The toxin CcdB posed a mixed chemical problem at this site: its strands displayed hydrophobic side chains among acidic and basic ones, so an antibody had to cover greasy surface while leaving nearby charges with partners or water.

The target sequence was: MQFTVYRSRGRNAAFPFVIDVTSDIIGEINRRIVIPLTPIERFSRIRPPERLNPILLLVDGKEYVLMTHETATVPVNALGTKFCDASAHRTLIKGALDFMLDGI

The starting antibody Fv was: VH: QVQLVQSGAEVKKPGASVKVSCKASGYTITDHGMNWMRQAPGQGLEWMGWIIPNEDETTYADKFQGRVTFTLDTSISTAYMELSRLRSDDTAVYYCARISSSPISLDYWGQGTLVTVSS VL: DVVMTQSPLSLPVTLGQPASISCRSSQSLLAYSGKNLLHWYLQKPGQSPQLLIYLASNRASGVPDRFSGSGSGTDFTLKISRVEAEDVGVYYCMQTKKEPRTFGQGTKLEIK

Here is the predicted structure of the unmutated complex.
């Protein structure tokens, strides 16, 4: 489902989560468009551009950087279990995608 | 409307267990985490922990680790808190509360369940 | 654990007058995003708590604008510009930056 945060499969510490941004209208295709989430602690001195890489506060009380420039497609079976719904962040996520694709 | 409705008051003896239910309506229970708090008579609020329904991931405050279990039945949109090996100082009103997905505040609370532990 | 200290613990107020409640944390509640992970709740007599203010300064839906929150880091304040009879109850601050999540002791607001 769009704006669902999934755990990354395996032991990928750099990207513990991905967020599905595939439109729900697209339906039952075997691949999802996902954006990785990285713990903010990885950016202790230099922060990424706020428009491209906004910060999401998730239900665990921790902050994650939306790695919009790392957007990719993955097979549905490469997604881990659902962690949370992040649809409250849709404006930030869509804004980051628009900025990456259109510059505005 | 979002609503959390808890089970009724209970009286228990020391050493027993209690299971408090929290039925959610007005939203999909798997979309939000559920916190549990308690409030002893005349005292302040104490956080017991939370559960993320889709993963059955739980976090328990250290004070309650080993005595408390949070569970979920998604088929009836109900969260449960079970506290075992009850002591008199477990006498309290127990609350469930939903985590807002942003900004992680507790936006809706159940009405509370009084649990009285007496010999 | 992050210790939350409220003052005063008892606050008698004349109707129509302002009220102010302080909350201090033993550790900074300022997150990397610049948000303060501090929230205020009101527990009216015989009721469960209700959210008033989230992230230090944002009013929850349906909360009158006479309520305001301020502060950052370790020191936070809840203000009521004009106290009304319906404001009676116990006010709690709560931090969500660290586990366990912790509450202040509560401030009982009464009409004198």
């Amino acid at each position: 489902m769009q704006f669902t945060v999934y755990r990354s499969r395996g032991r990928n510490a750099a990207f513990p989560f991905v967020i599905d941004v595939t439109s729900d209208i697209i339906g039952e295709i075997n691949r999802r468009i996902v954006i990785p989430l990285t713990p903010i602690e990885r950016f202790s001195r230099i922060r990424p551009p706020e428009r491209l890489n906004p910060i999401l506060l998730l239900v665990d009380g921790k902050e994650y950087v939306l790695m919009t420039h790392e957007t990719a497609t993955v097979p549905v079976n490469a997604l881990g279990t659902k962690f949370c719904d992040a649809s409250a962040h849709r404006t930030l996520i869509k804004g980051a995608l628009d900025f990456m694709l259109d510059g505005i | 409307q979002v609503q959390l409705v808890q089970s009724g008051a209970e009286v228990k003896k020391p050493g027993a267990s209690v299971k408090v239910s929290c039925k959610a309506s007005g939203y999909t229970i798997t979309d939000h985490g559920m916190n549990w708090m308690r409030q002893a008579p005349g005292q302040g609020l104490e956080w017991m922990g939370w559960i993320i329904p889709n993963e059955d991931e739980t976090t328990y405050a250290d004070k309650f680790q080993g005595r408390v279990t949070f569970t979920l039945d998604t088929s009836i949109s109900t969260a449960y808190m079970e506290l075992s090996r009850l002591r008199s100082d477990d006498t309290a009103v127990y609350y469930c509360a939903r985590i807002s997905s942003s900004p992680i505040s507790l936006d809706y609370w159940g009405q509370g369940t009084l649990v009285t532990v007496s010999s | 654990d992050v210790v939350m200290t409220q003052s005063p613990l008892s606050l008698p107020v004349t109707l129509g007058q302002p009220a102010s409640i302080s909350c201090r944390s033993s550790q900074s509640l300022l997150a990397y995003s610049g948000k303060n992970l501090l929230h205020w709740y009101l527990q009216k007599p015989g009721q469960s708590p209700q959210l008033l203010i989230y992230l230090a300064s944002n009013r929850a839906s349906g909360v009158p604008d006479r309520f305001s929150g301020s502060g950052s880091g370790t020191d936070f304040t809840l203000k009521i510009s004009r106290v009304e009879a319906e404001d009676v109850g116990v006010y709690y601050c709560m931090q969500t930056k660290k586990e366990p999540r912790t509450f202040g002791q509560g401030t009982k607001l009464e009409i004198k």

All structures and binding outcomes described here were computed rather than measured. Antibody residues carry H: for heavy chain or L: for light chain, target residues have no prefix, and numbering is sequential along each chain. Each mutant was made from, and compared with, the running best, initially the starting Fv.

Phenylalanine in place of L:Arg101 ranked worse. The arginine had hydrogen-bonded to the backbone of Val59, which a phenyl ring cannot do. That loss was a plausible cause, although the mutant could not be placed reliably on the target.

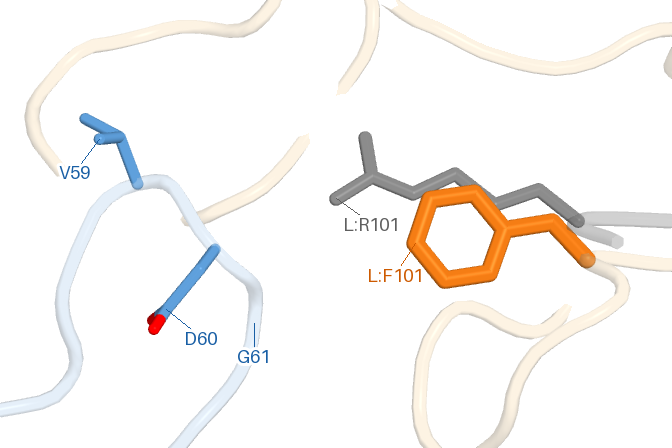
Phenylalanine (new side chain, orange) in place of L:Arg101 (old, gray), near target residues Val59, Asp60 and Gly61 (blue). These views use one predicted model apiece and draw its polar contacts as dashes; the discussion ignores those that don't recur across predictions.

Tyrosine in place of H:Asp31, with leucine in place of H:Glu55, was predicted to weaken binding. The aspartate had formed a salt bridge with Lys82, while the glutamate had paired with Arg7 and hydrogen-bonded to Thr81. No dependable structure emerged, but removing two acids probably suited this basic patch poorly.

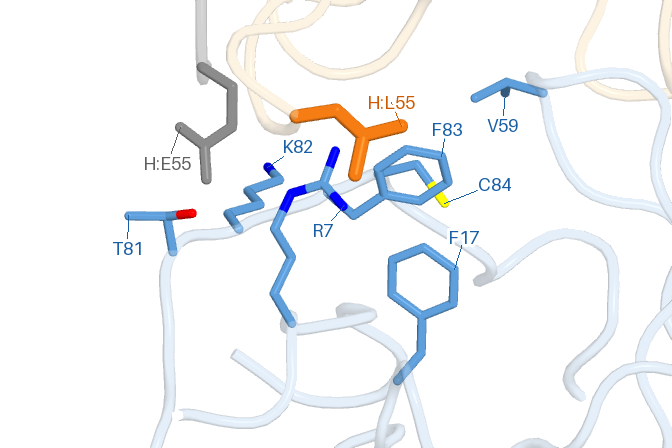
Leucine in place of H:Glu55, laid onto the earlier design's pose near Arg7, Thr81 and Lys82.

The calculation favored aspartate in place of H:Glu57 together with glutamate in place of H:Ser102, and this mutant became the running best. The shorter H:Asp57 kept the salt bridge to Arg7 and added packing against Phe83, whereas H:Glu102, like the serine, only grazed Ala88. Elsewhere, H:Ile52 and H:Pro103 settled against Val59, and H:Glu55 lost its hold on Thr81. The added packing may have helped, but neither mutation was tested alone.

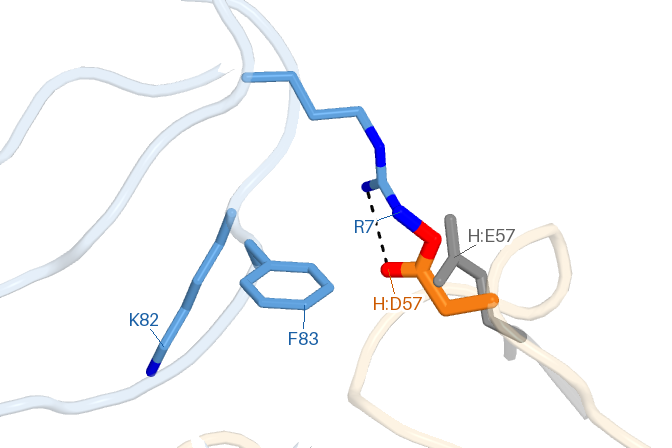
Aspartate in place of H:Glu57, near Arg7, Lys82 and Phe83.

Glycine in place of H:Pro103 left the ranking about the same and was not kept. The proline had rested against Leu58 and Val59, which glycine hardly reached, suggesting that this packing was dispensable.

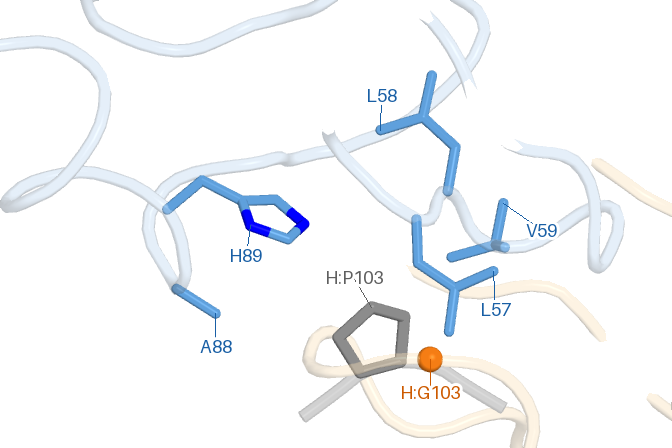
Glycine in place of H:Pro103, near Leu57, Leu58 and Val59.

A mutant with leucine in place of H:Ile104 and isoleucine in place of L:Ser33 was disfavored by the calculation. Both new side chains added contact with Leu57, but the serine's side-chain hydrogen bond to Glu63 disappeared, leaving the backbone one. H:Asn54 gained a hydrogen bond to Thr81, while H:Thr30 lost one to Lys82 and H:Pro103 lost its packing against Val59. Extra hydrophobic contact apparently did not repay these losses.

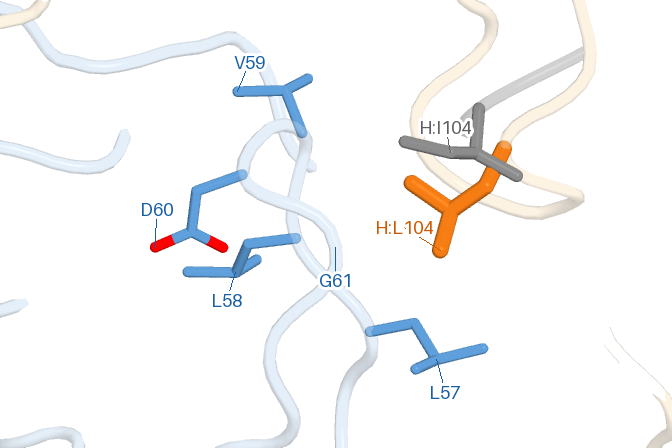
Leucine in place of H:Ile104, near Leu57, Val59 and Gly61.

With glycine in place of H:Asn54, predicted binding was essentially unchanged, and the running best stood. The asparagine's packing against Thr81 went, as did the bond from H:Thr30 to Lys82. In possible compensation, Arg7 gained a backbone hydrogen bond from H:Pro53 and contact with H:Glu55.

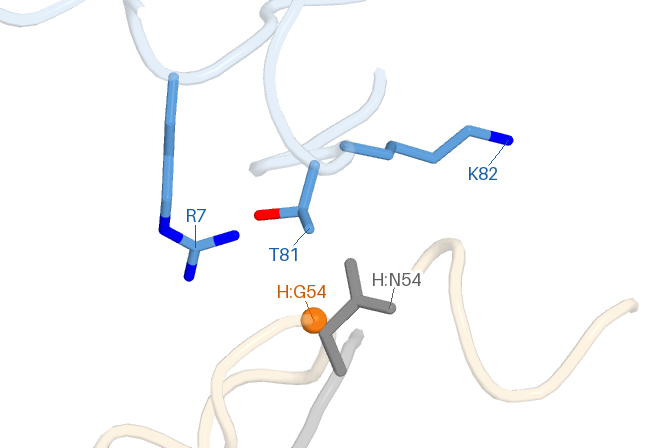
Glycine in place of H:Asn54, near Arg7, Thr81 and Lys82.

Glycines in place of both H:Glu102 and H:Ile104 were predicted to destabilize the complex. The glutamate had made little contact, but the isoleucine had covered Val59 and Gly61, and its replacement merely brushed Val59. Lost hydrophobic cover was a likely cause, though two glycines could also have loosened the loop.

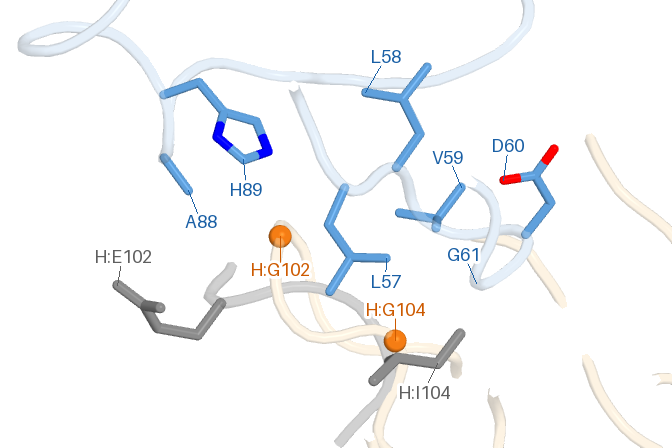
Glycines in place of H:Glu102 and H:Ile104, near Val59, Gly61 and Ala88.

Isoleucine in place of L:Lys35, combined with phenylalanine in place of L:Leu37, ranked far worse. The leucine had sat against Leu57, which the lysine only skimmed. A rigid ring may have crowded that spot, but the mutant's binding geometry was too uncertain to tell.

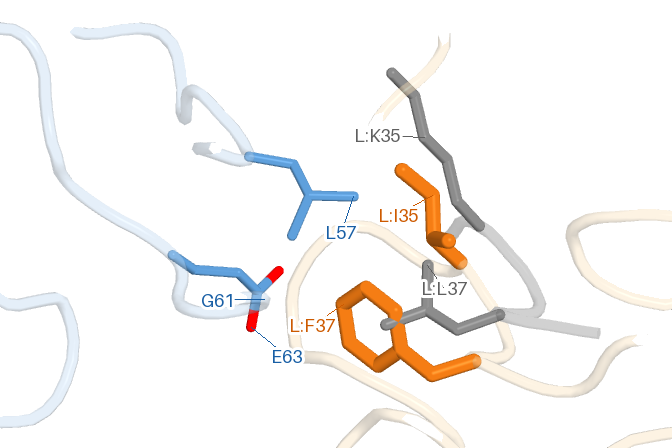
Isoleucine in place of L:Lys35 and phenylalanine in place of L:Leu37, near Leu57, Gly61 and Glu63.

The calculation strongly disfavored lysine in place of H:Asp56 with tryptophan in place of H:Ile99. The aspartate had lacked a lasting contact, while the isoleucine had leaned on Val59. Without a trustworthy model of the mutant, both the tryptophan's bulk and the charge reversal in a loop facing basic residues remained possible causes.

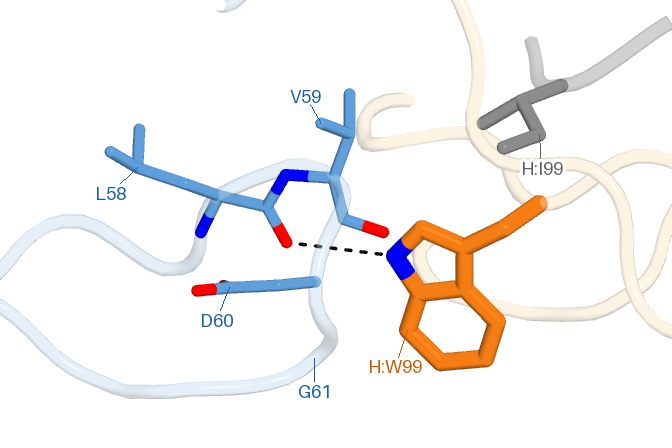
Tryptophan in place of H:Ile99, near Leu58, Val59 and Asp60.

Leucine in place of H:Pro53 and isoleucine in place of H:Glu102 together ranked about level with the running best and were not carried forward. The leucine packed against Lys82, which proline had scarcely reached, and the isoleucine found no steady partner. Added hydrophobicity seemed to offer little here.

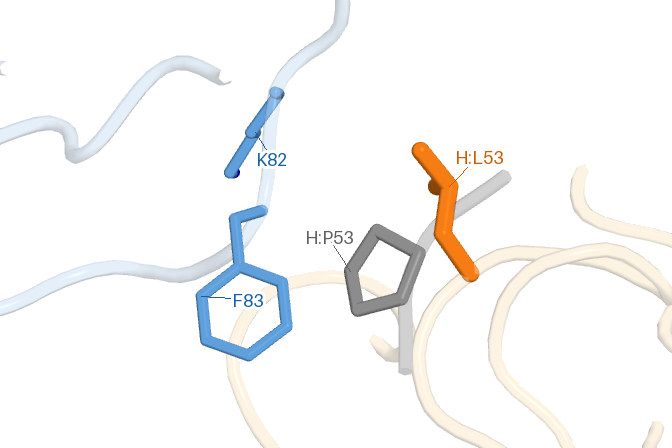
Leucine in place of H:Pro53, near Lys82 and Phe83.

Asparagine in place of H:Asp56, with phenylalanine in place of H:Ser101, was predicted to weaken binding greatly. Neither original residue had made much contact, the serine just grazing Ala88, and the mutant yielded no reliable complex. The contacts did not explain the drop, though the ring may have lacked room.

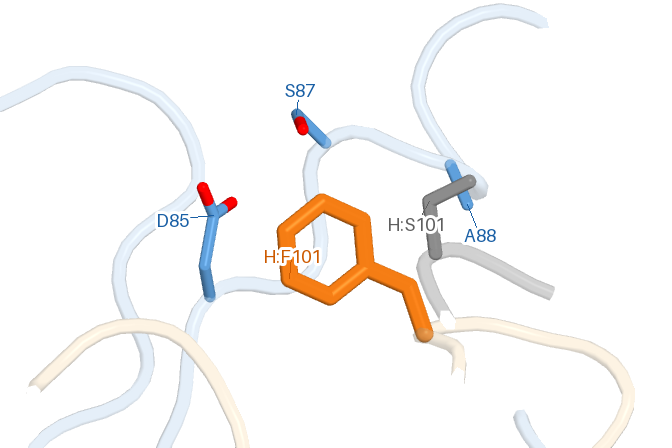
Phenylalanine in place of H:Ser101, near Asp85, Ser87 and Ala88.

Asparagine in place of H:Pro53 ranked better, giving a new running best. It hydrogen-bonded to the backbone of Lys82, something the side chains of proline and leucine cannot do, which may explain why leucine had brought no evident gain. Nearby, H:Asp31 formed a backbone-to-backbone hydrogen bond with Asp85, and H:Asp56 engaged Arg7 and Thr81. These gains apparently outweighed reduced packing against Val59 and the lost backbone bond from H:Thr30 to Lys82.

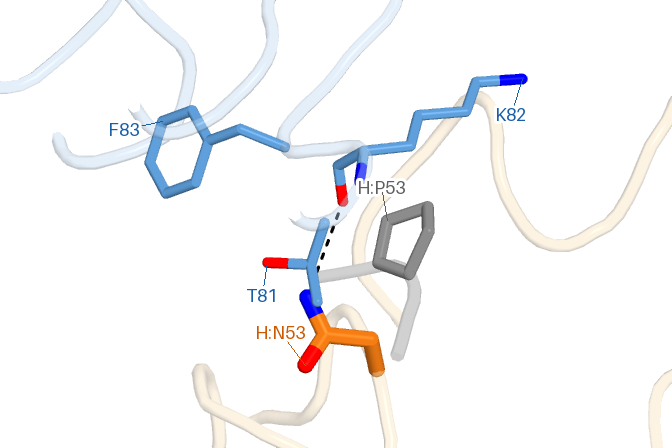
Asparagine in place of H:Pro53, near Thr81, Lys82 and Phe83.

Serine in place of L:Ala31 plus tryptophan in place of L:Leu37 was predicted to destabilize the complex severely. The alanine had lain against Glu63, and the leucine against Leu57 and Gly61; the new contacts could not be assigned with confidence. Both aromatic replacements of L:Leu37 had now fared badly, suggesting limited space, although each had come with another mutation.

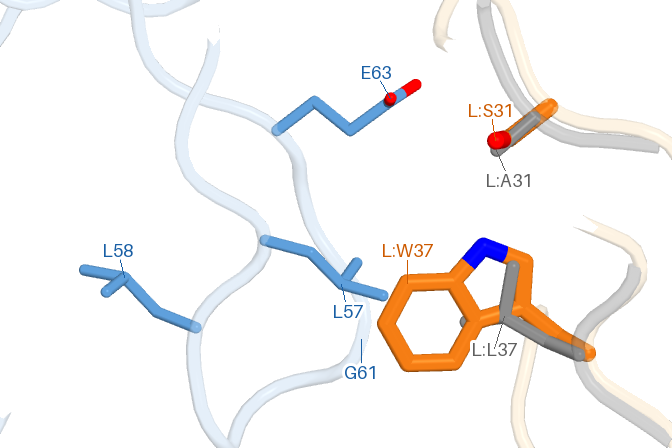
Serine in place of L:Ala31 and tryptophan in place of L:Leu37, laid onto the earlier design's pose near Leu57, Gly61 and Glu63.

A mutant carrying tyrosine in place of H:Asn53 and tryptophan in place of L:Tyr32 ranked far worse. It gave up the asparagine that bonded to Lys82 and enlarged a residue that had packed against Ile40 and made a backbone hydrogen bond to Glu63. Either could have been responsible, and no convincing arrangement was found to distinguish them.

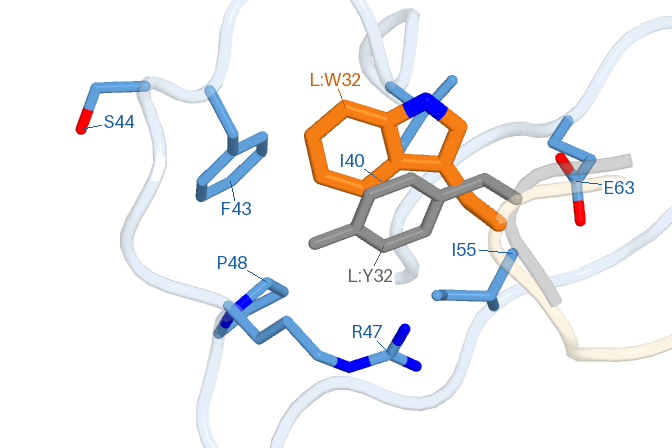
Tryptophan in place of L:Tyr32, near Ile40, Ile55 and Glu63.

Threonines in place of both H:Pro103 and L:Ala31 were predicted to strengthen binding greatly, and both were kept. L:Thr31 lay against Glu63 as alanine had, and H:Thr103, like the proline by this stage, had no persistent contact. Elsewhere, H:Asp57 gained packing against Arg7, and H:Ser101 against Val59. The mutated residues' own contacts did not explain so large a gain, which may have come from subtle changes in loop shape.

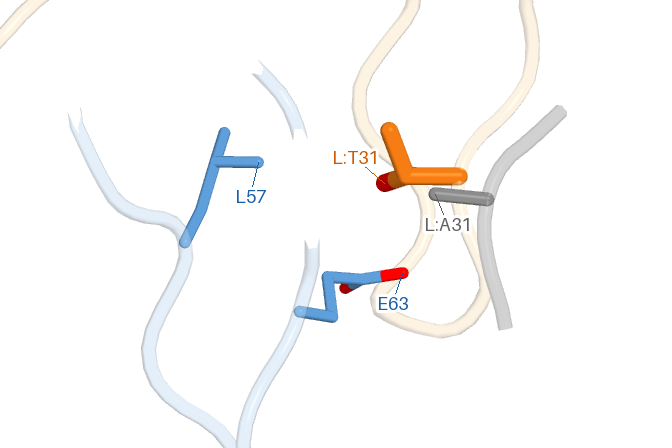
Threonine in place of L:Ala31, near Leu57 and Glu63.

That mutant was the best overall and ranked far better than the start. It carried five mutations, giving H:Asn53, H:Asp57, H:Glu102, H:Thr103 and L:Thr31, and its interface was modelled with confidence.

Its sequence was: VH: QVQLVQSGAEVKKPGASVKVSCKASGYTITDHGMNWMRQAPGQGLEWMGWIINNEDDTTYADKFQGRVTFTLDTSISTAYMELSRLRSDDTAVYYCARISSETISLDYWGQGTLVTVSS VL: DVVMTQSPLSLPVTLGQPASISCRSSQSLLTYSGKNLLHWYLQKPGQSPQLLIYLASNRASGVPDRFSGSGSGTDFTLKISRVEAEDVGVYYCMQTKKEPRTFGQGTKLEIK

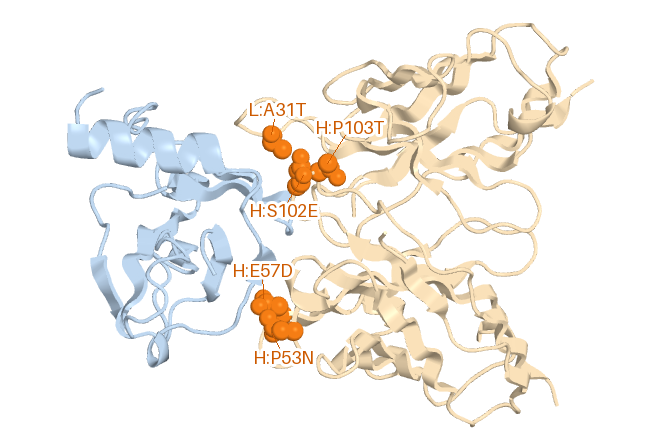
The whole final complex, with the target pale blue, the antibody pale orange and the side chains that differ from the start as orange spheres.

Against this target, the predictions favored a hydrophobic center of moderate bulk, with aliphatic H:Ile104 and L:Leu37 over Leu57, Val59 and Gly61, alongside H:Trp50. Around Arg7 and Lys82, they favored acids and short hydrogen-bonding side chains, as at H:Asp31, H:Glu55, H:Asp56, H:Asp57 and H:Asn53, the last being the only mutation to improve the ranking alone. The preferred light chain offered the hydroxyl of L:Ser33 to Glu63, the ring of L:Tyr32 to Ile40 and a hydrogen-bond donor, L:Arg101, to the Val59 backbone. H:Thr103 and L:Thr31 were favored as a pair. Mostly on the evidence of double mutants, the predictions argued against trading polar partners for hydrophobic ones, stripping the side chain from H:Ile104, or putting aromatic rings in place of L:Leu37, H:Ile99 or H:Ser101.